User: The target is chromosome replication initiation inhibitor protein. The site is largely helical and mixes charged and small polar side chains with a few hydrophobic ones. How can a binder compete with water for such a surface?

Target sequence: MRAGFKKINTFLMVVETGSFEEAAKRLYITPSAVSLRLSSLENEVGEKLILRRRPCVPTAKGEIFYQYALALREVKLQLDNAFNSKAADDK

Starting binder: QSPADAFADILGLAANAGDGYNRLFGEDIDANDITEDEVDDLAEVLDDFADENGIDAFDPEDMTEDLLDELLRLMRERLRRRRAAQ

The predicted pose of the binder on its target:
Amino acid sequence: MRAGFKKINTFLMVVETGSFEEAAKRLYITPSAVSLRLSSLENEVGEKLILRRRPCVPTAKGEIFYQYALALREVKLQLDNAFNSKAADDK
Amino acid sequence: QSPADAFADILGLAANAGDGYNRLFGEDIDANDITEDEVDDLAEVLDDFADENGIDAFDPEDMTEDLLDELLRLMRERLRRRRAAQ
Repeated sequence: MRAGFKKINTFLMVVETGSFEEAAKRLYITPSAVSLRLSSLENEVGEKLILRRRPCVPTAKGEIFYQYALALREVKLQLDNAFNSKAADDK
Repeated sequence: QSPADAFADILGLAANAGDGYNRLFGEDIDANDITEDEVDDLAEVLDDFADENGIDAFDPEDMTEDLLDELLRLMRERLRRRRAAQ
């Protein structure tokens, strides 16, 4: 799977807020960018992950992906804290 | 397939994962090779297009066949221009 952390973090924000618009605000991107990142992620995974309604909720496969995405984010945070005292100065 | 259904596919609203998203790119661009920066470029094209045409990107009833054809052409042109400049 070649999904980048931008797409995964976007998915997490949508699940956590239940809203494409609120996720977009928190990420400082547009709702169209949220939608296209999710479409790209779903294409890479081969599964629908989010039901596009109000509120947005994960599909059954989306709930499975969400648990792994949370774990991946936690490991990344631990790596950043342990090894990347300089990570804030790039990109 | 109606224009509303095709637009919903592009935005990932379709029942089947990836079907509309893959159609964005035609045969000469593999959707699995689209970079995160390129996804953001396409979002910009979509936002600009929606504003220019007075449509809501999330309302599938706003899309006509002519609008969809134009949107797809603009998205593909943006990708080709970025790749030619690299």

Advisor: Burying nonpolar surface generally helps, while polar groups taken out of water need new partners. Every structure and binding effect here comes from computation, not experiment. Each candidate is compared with the template, the best design so far, which begins as the starting binder.

User: Which direction does binding move with E36P?

Advisor: Downward, by prediction. Proline replaces Glu36 in the binder's third helix. Neither version has a reliable placement on the target, so contacts cannot explain the drop.

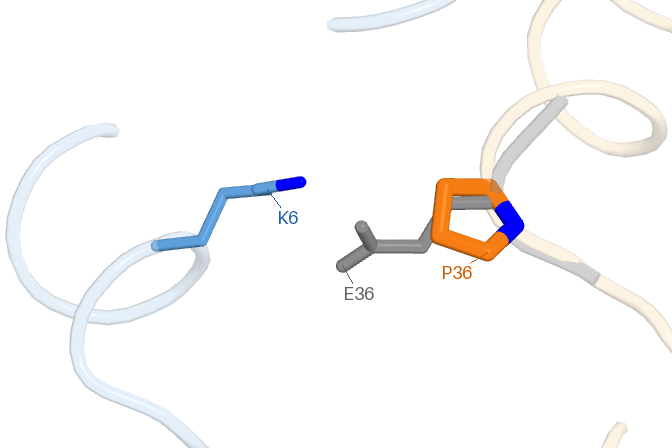
E36P is shown with target Lys6, the old side chain in gray, the new one in orange and the target in blue. Here and below, any dashes link polar atoms that lie close in one sampled model; only those that persist from model to model count as bonds in the text.

User: Identify the impact of N16D/E36Y on binding strength.

Advisor: Predicted strength decreases. The binder gains an acid at loop position 16 and trades another for an aromatic ring at 36. Its placement stays uncertain, and neither edit can be singled out.

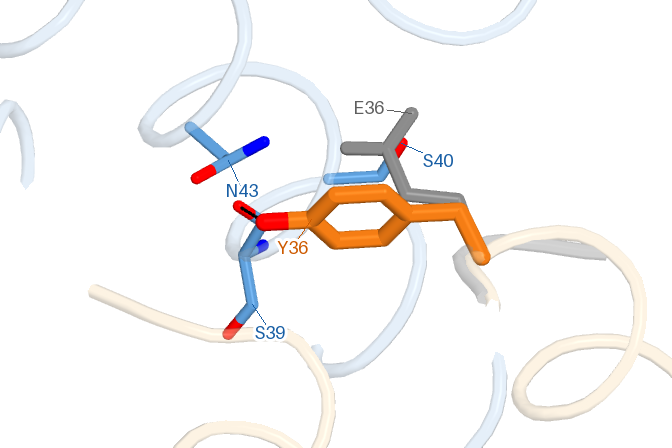
E36Y is shown with target Ser39, Ser40 and Asn43.

User: Is complex formation favoured or disfavoured by L11I?

Advisor: Disfavoured, in the model. Isoleucine branches closer to the backbone than Leu11 and may suit the binder's first helix less well, but there are no dependable contacts to compare.

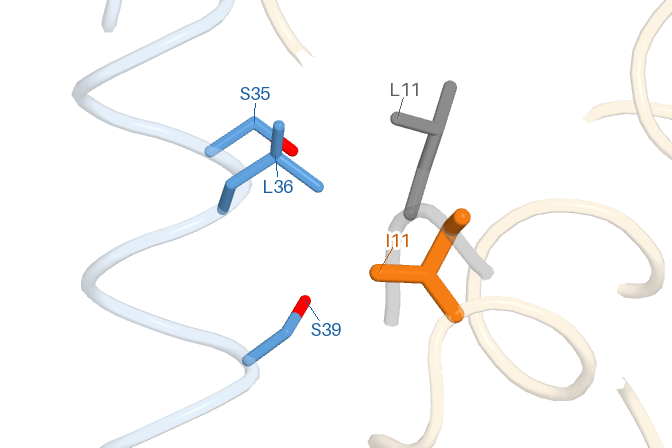
L11I is shown with target Ser35, Leu36 and Ser39.

User: What's the binding outcome of D40W?

Advisor: A predicted reduction, so the starting binder remains the template. A large ring replaces a small acid in its third helix. With neither version settling on the target, the cause is unclear.

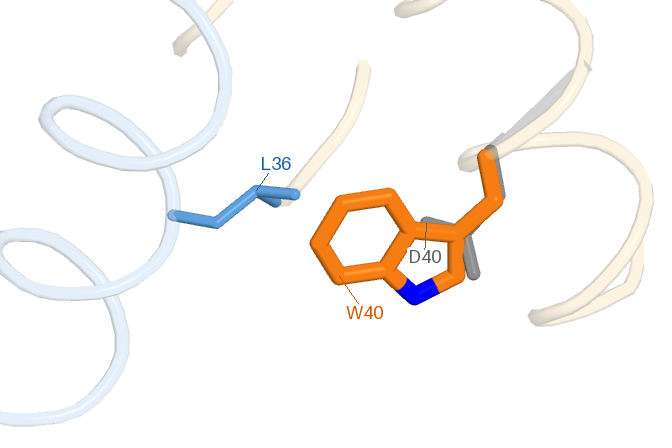
D40W is shown with target Leu36.

User: Which way does binding move with N22R?

Advisor: Sharply upward, by prediction, and this candidate becomes the template. With Asn22 the binder has no reliable placement; now Arg22, in its second helix, hydrogen-bonds to target Asn43. Arginine's greater length plausibly brings a donor within reach of that amide.

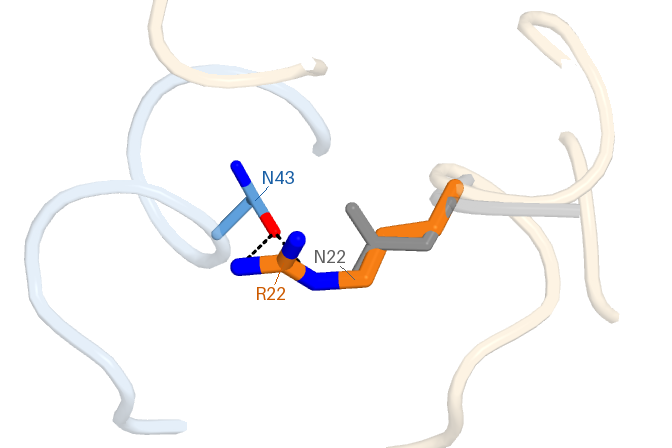
N22R is shown with target Asn43.

User: What impact does L13W/V39Y have on binding strength?

Advisor: Computed strength decreases greatly. In the template, loop residue Leu13 grazes target Ser35 and Arg52, while the third helix's Val39 rests against target Leu36 and Arg37. With both enlarged, the binder loses its defined placement. Crowding is a likely cause, though either ring could be responsible.

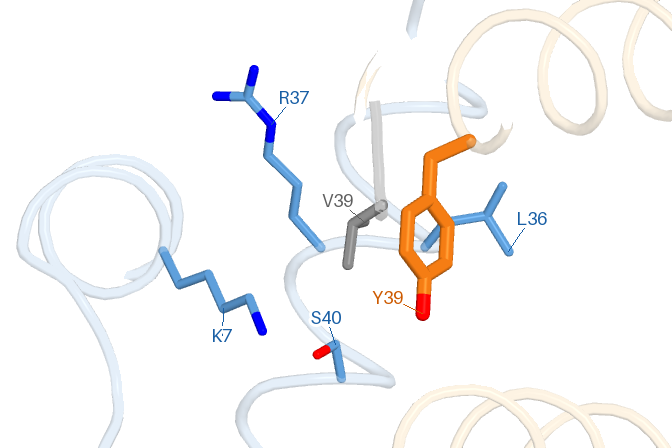
V39Y is shown with target Lys7, Leu36, Arg37 and Ser40.

User: Does A50L/A57I favour or disfavour complex formation?

Advisor: It favours it in the model, and both edits join N22R in the template. In the binder's third helix, Ala50 has no consistent contact, whereas Leu50 brushes target Ser32. In a binder loop, Ala57 only skims that serine, whereas Ile57 packs against it and target Pro31.

Binder Phe58 also shifts from target Ser32 and Ser35 to target Phe20 and Glu21, and the backbone of binder Gly18 gains a hydrogen bond to target Lys48. Fuller nonpolar packing may explain the gain, but the credit belongs to the pair.

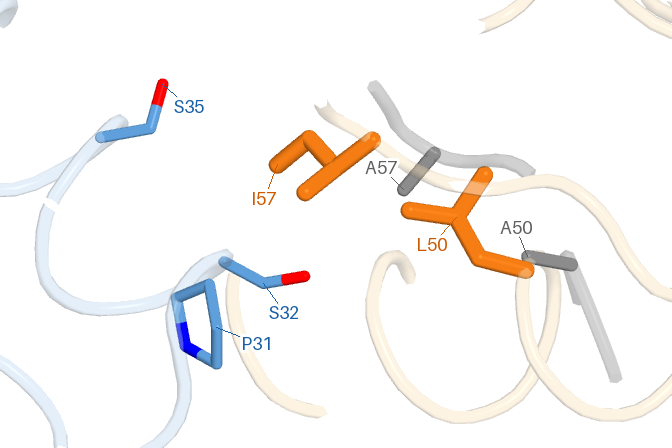
A50L/A57I is shown with target Pro31, Ser32 and Ser35.

User: What's the binding outcome of G12F?

Advisor: A large predicted reduction. The backbone of binder Gly12, in a loop, hydrogen-bonds to target Arg52; with Phe12, no dependable complex emerges. The loop may need glycine's backbone freedom, or simply lack room for a ring.

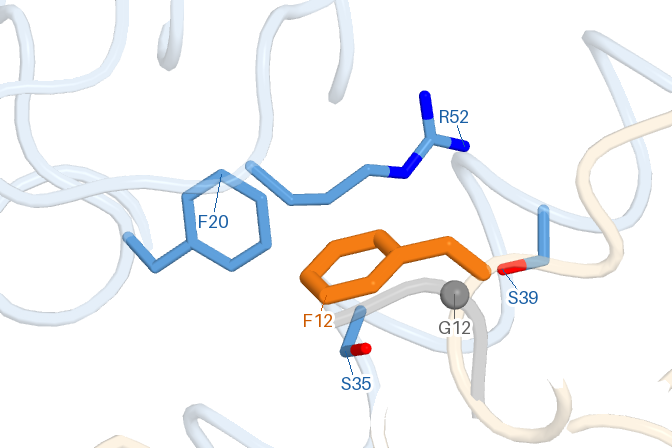
G12F is shown with target Phe20, Ser35, Ser39 and Arg52.

User: In which direction does M75W move binding?

Advisor: Downward, as computed. Met75, in the binder's fourth helix, just reaches target Leu36, and Trp75 packs against it more fully. The contacts don't explain the loss, but they show that more contact need not make a better design.

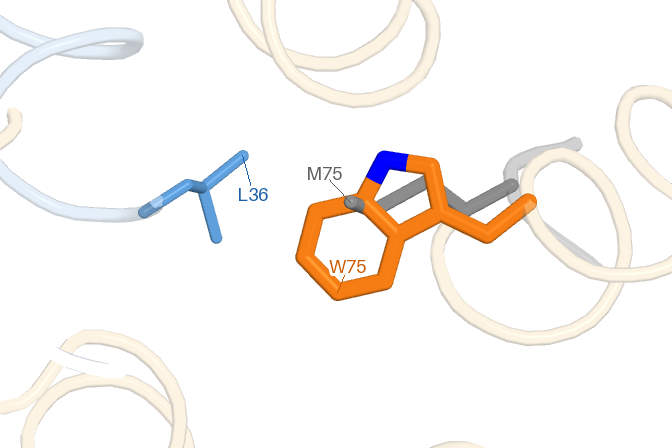
M75W is shown with target Leu36.

User: Identify the impact of A43L/D47Q on binding strength.

Advisor: Predicted strength falls steeply. Along the template's third helix, Ala43 fits against target Ala33 and Asp47 against target Thr30. The candidate has no trustworthy placement. Leucine may be too large for so close an approach, but its effect cannot be separated from the loss of the acid.

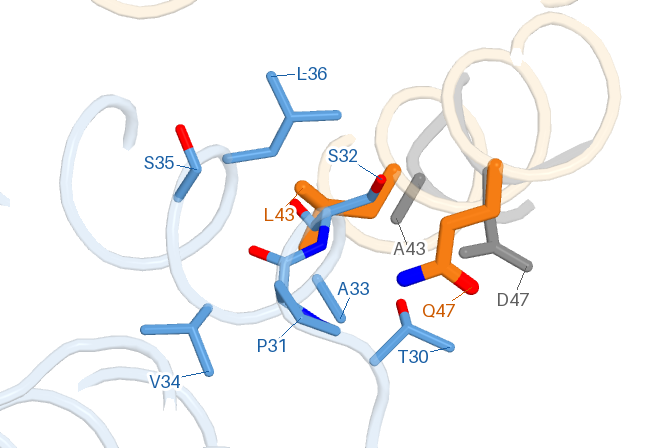
A43L/D47Q is shown with the target stretch from Thr30 to Leu36.

User: Is complex formation favoured or disfavoured by E36D?

Advisor: Favoured, by prediction, and the edit is carried into the template. Binder Glu36 lies against target Gly4, Lys6 and Lys7, hydrogen-bonding to the backbone of both lysines. Asp36, one carbon shorter, bonds to the backbone of target Gly4 instead, stays against Lys7 and forms a salt bridge with it. That charge pairing may outweigh repulsion from target Glu44, which is now close by.

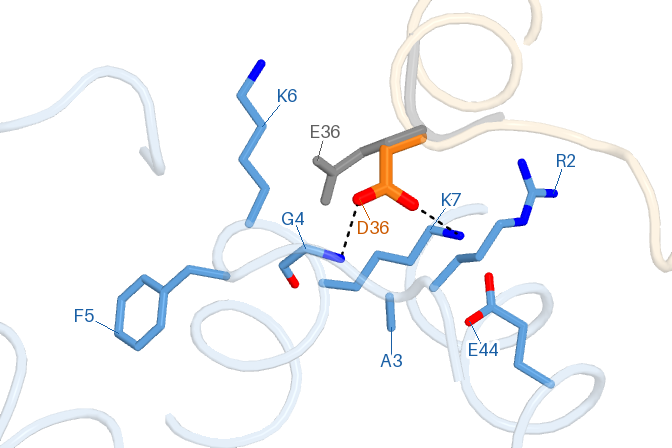
E36D is shown with target Arg2 through Lys7, and Glu44.

User: What's the outcome for binding with N32D/F58L?

Advisor: A modelled reduction. Both positions lie in binder loops. Asp32 keeps Asn32's hydrogen bond to target Asn43 but loses its backbone bond to target Arg2. Phe58 covers target Phe20, Glu21 and Pro31, whereas Leu58 makes no lasting contact.

Binder Leu13 and Ala43 also lose their packing against target Phe20 and Ser32, respectively. A new salt bridge from binder Asp37 to target Lys6 apparently fails to make up for these combined losses.

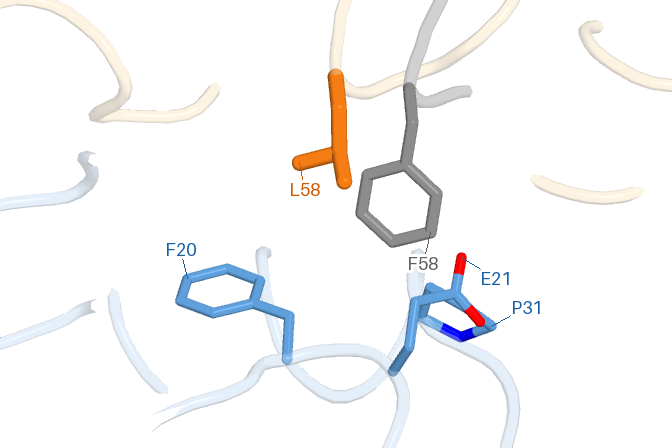
F58L is shown with target Phe20, Glu21 and Pro31.

User: Which direction does binding move with D36Q/L42R?

Advisor: Far downward in the prediction, with no reliable placement left. Neutral glutamine cannot keep binder Asp36's salt bridge to target Lys7. In the same helix, arginine puts a charge where Leu42 lightly touches the target's nonpolar Leu36. Either edit could be costly.

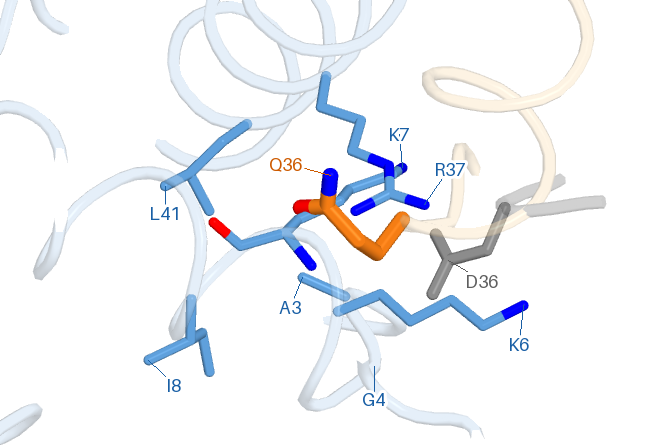
D36Q is shown with target residues including Gly4, Lys6, Lys7 and Arg37.

User: How does L42V affect binding strength?

Advisor: Predicted strength decreases. Binder Val42 grazes target Leu36 just as Leu42 does, but neighbouring binder Ala43 loses its packing against target Ser32. Leucine may therefore help position the third helix despite making little contact itself.

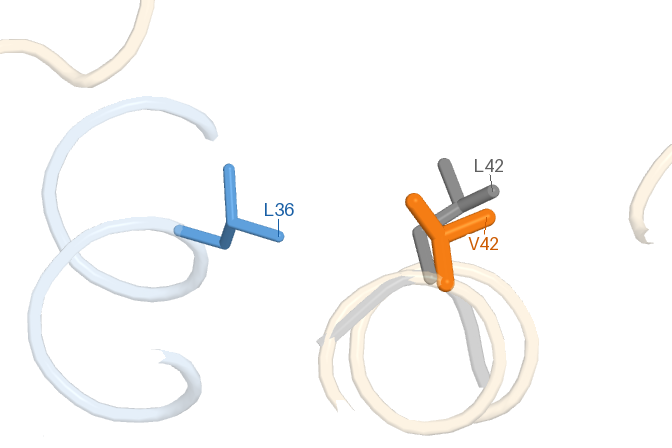
L42V is shown with target Leu36.

User: Does D47L favour or disfavour the complex?

Advisor: It strongly disfavours it in the model. Binder Asp47 sits against target Thr30, and with Leu47 the binder's placement becomes uncertain. This spot seems to prefer a short acidic side chain, which also fits the result for A43L/D47Q.

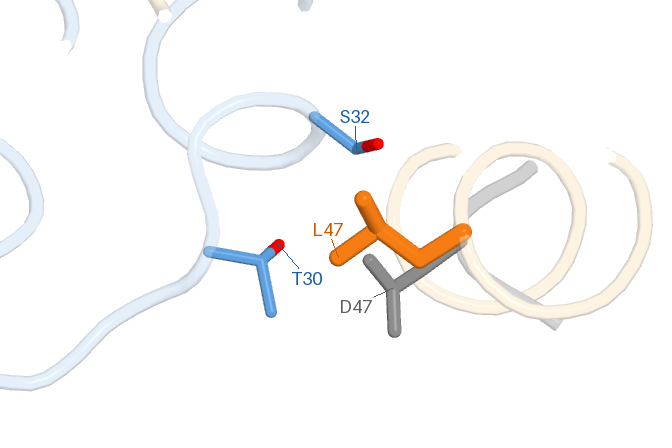
D47L is shown with target Thr30 and Ser32.

User: What's the binding outcome of L13F/F58H?

Advisor: A predicted reduction. Binder Leu13 rests on target Phe20, while Phe13 rests on target Arg52 instead. Binder His58 contacts and hydrogen-bonds to target Glu21, but gives up Phe58's contacts with target Phe20 and Pro31. Binder Ile57 leaves that proline too, although binder Asp37 gains a salt bridge to target Lys6. Together, the edits appear to trade useful nonpolar packing for less valuable polar contacts.

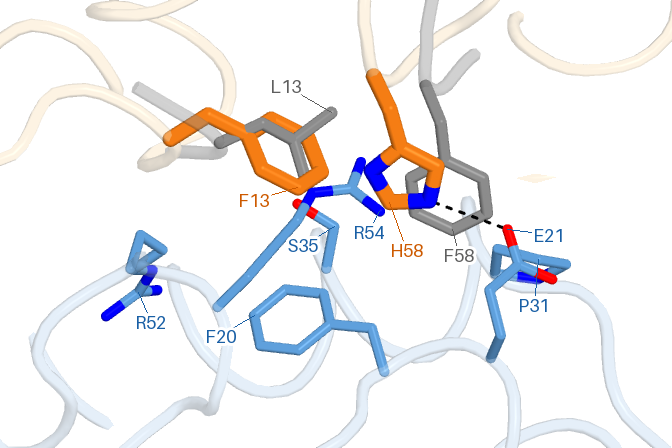
L13F/F58H is shown with target residues including Phe20, Glu21, Pro31 and Arg52.

User: Which way does A14L move binding?

Advisor: Steeply downward, by prediction. Ala14, in a binder loop, has only a glancing contact with target Arg52, yet Leu14 leaves the complex poorly defined. That contact explains little; perhaps the loop cannot hold the extra bulk and keep its shape.

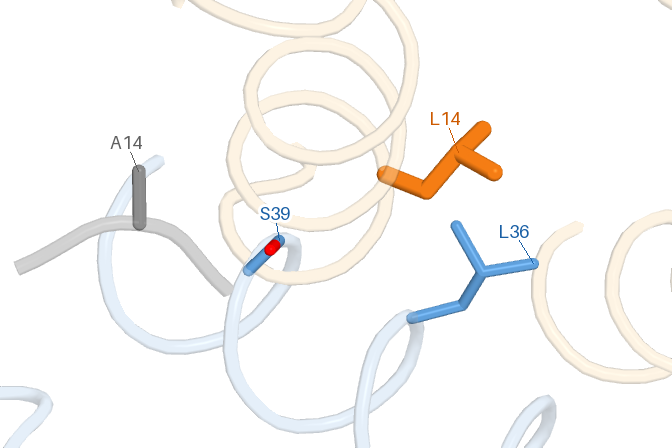
A14L is shown with target Leu36 and Ser39.

User: Identify the impact of I34W on binding strength.

Advisor: Computed strength decreases greatly. Binder loop residue Ile34 skims target Glu44, whereas Trp34 makes a backbone hydrogen bond to target Lys7. Binder Asp33 gains a salt bridge to target Arg2, and binder Asp47 a hydrogen bond to target Thr30.

Meanwhile, binder Asp36 moves onto target Lys6 and away from target Glu44, losing its bond to target Gly4 and its packing against Lys7. Disturbing that arrangement may be the cost, but several changes look helpful, so the contacts don't fully explain the drop.

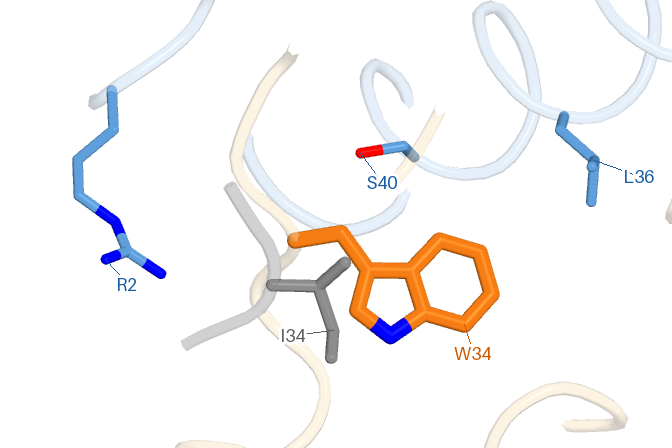
I34W is shown with target Arg2, Leu36 and Ser40.

User: Is complex formation favoured or disfavoured by L11Y?

Advisor: Disfavoured, as modelled. Binder Tyr11 keeps Leu11's packing against target Leu36 and its backbone hydrogen bond to target Ser35, and adds another to target Ser39. However, binder Ala43 loses its packing against target Ser32, suggesting that the larger ring disturbs the fit elsewhere.

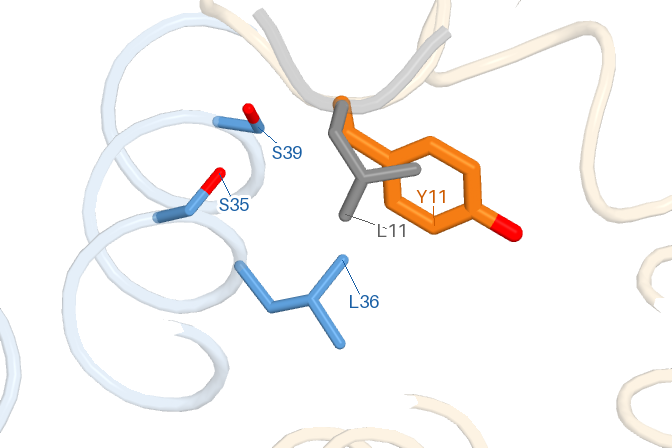
L11Y is shown with target Ser35, Leu36 and Ser39.

User: Which design is best overall?

Advisor: The template carrying N22R/E36D/A50L/A57I. Its predicted binding is far better than the starting binder's, and its interface is modelled with confidence.

Final sequence: QSPADAFADILGLAANAGDGYRRLFGEDIDANDITDDEVDDLAEVLDDFLDENGIDIFDPEDMTEDLLDELLRLMRERLRRRRAAQ

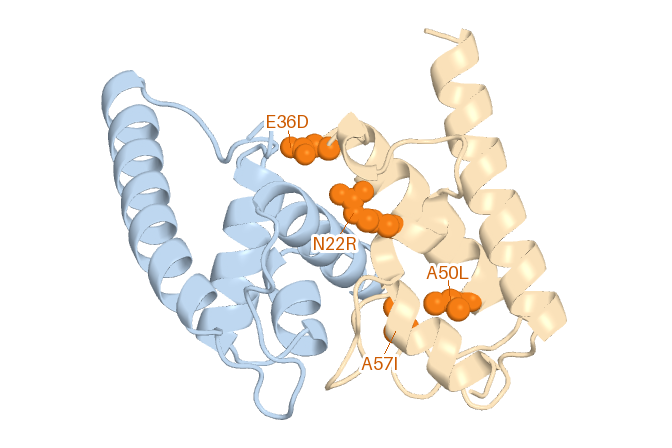
The whole final complex is shown with the target in pale blue, the binder in pale orange and the side chains that differ from the start as orange spheres.

User: What does this target want from a binder?

Advisor: The predictions favour closely fitted nonpolar side chains along the target's helical face. Binder Leu11, Val39 and Leu46 gather around target Leu36, and the binder's small Ala43 meets target Ser32 and Ala33. Binder Leu13, Ile57 and aromatic Phe58 together cover target Phe20 and Pro31, while binder Tyr21 lies over target Ser39, Ser40 and Asn43.

They also favour polar groups of suitable reach. The binder's long Arg22 and its Asn32 both hydrogen-bond to target Asn43, and the backbone of binder Gly12 bonds to target Arg52. Short acids line the binder's third helix: Asp36 pairs with target Lys7, Asp40 with target Lys6 and Arg37, and Asp47 sits against target Thr30.

The predictions argue against adding bulk at binder positions 11 to 14, 34 or 75, replacing those acids or Leu42, and giving up the packing against target Phe20, although some of that evidence comes from paired edits. They favour an extra contact only where the surrounding fit survives, and even then a gain is not assured.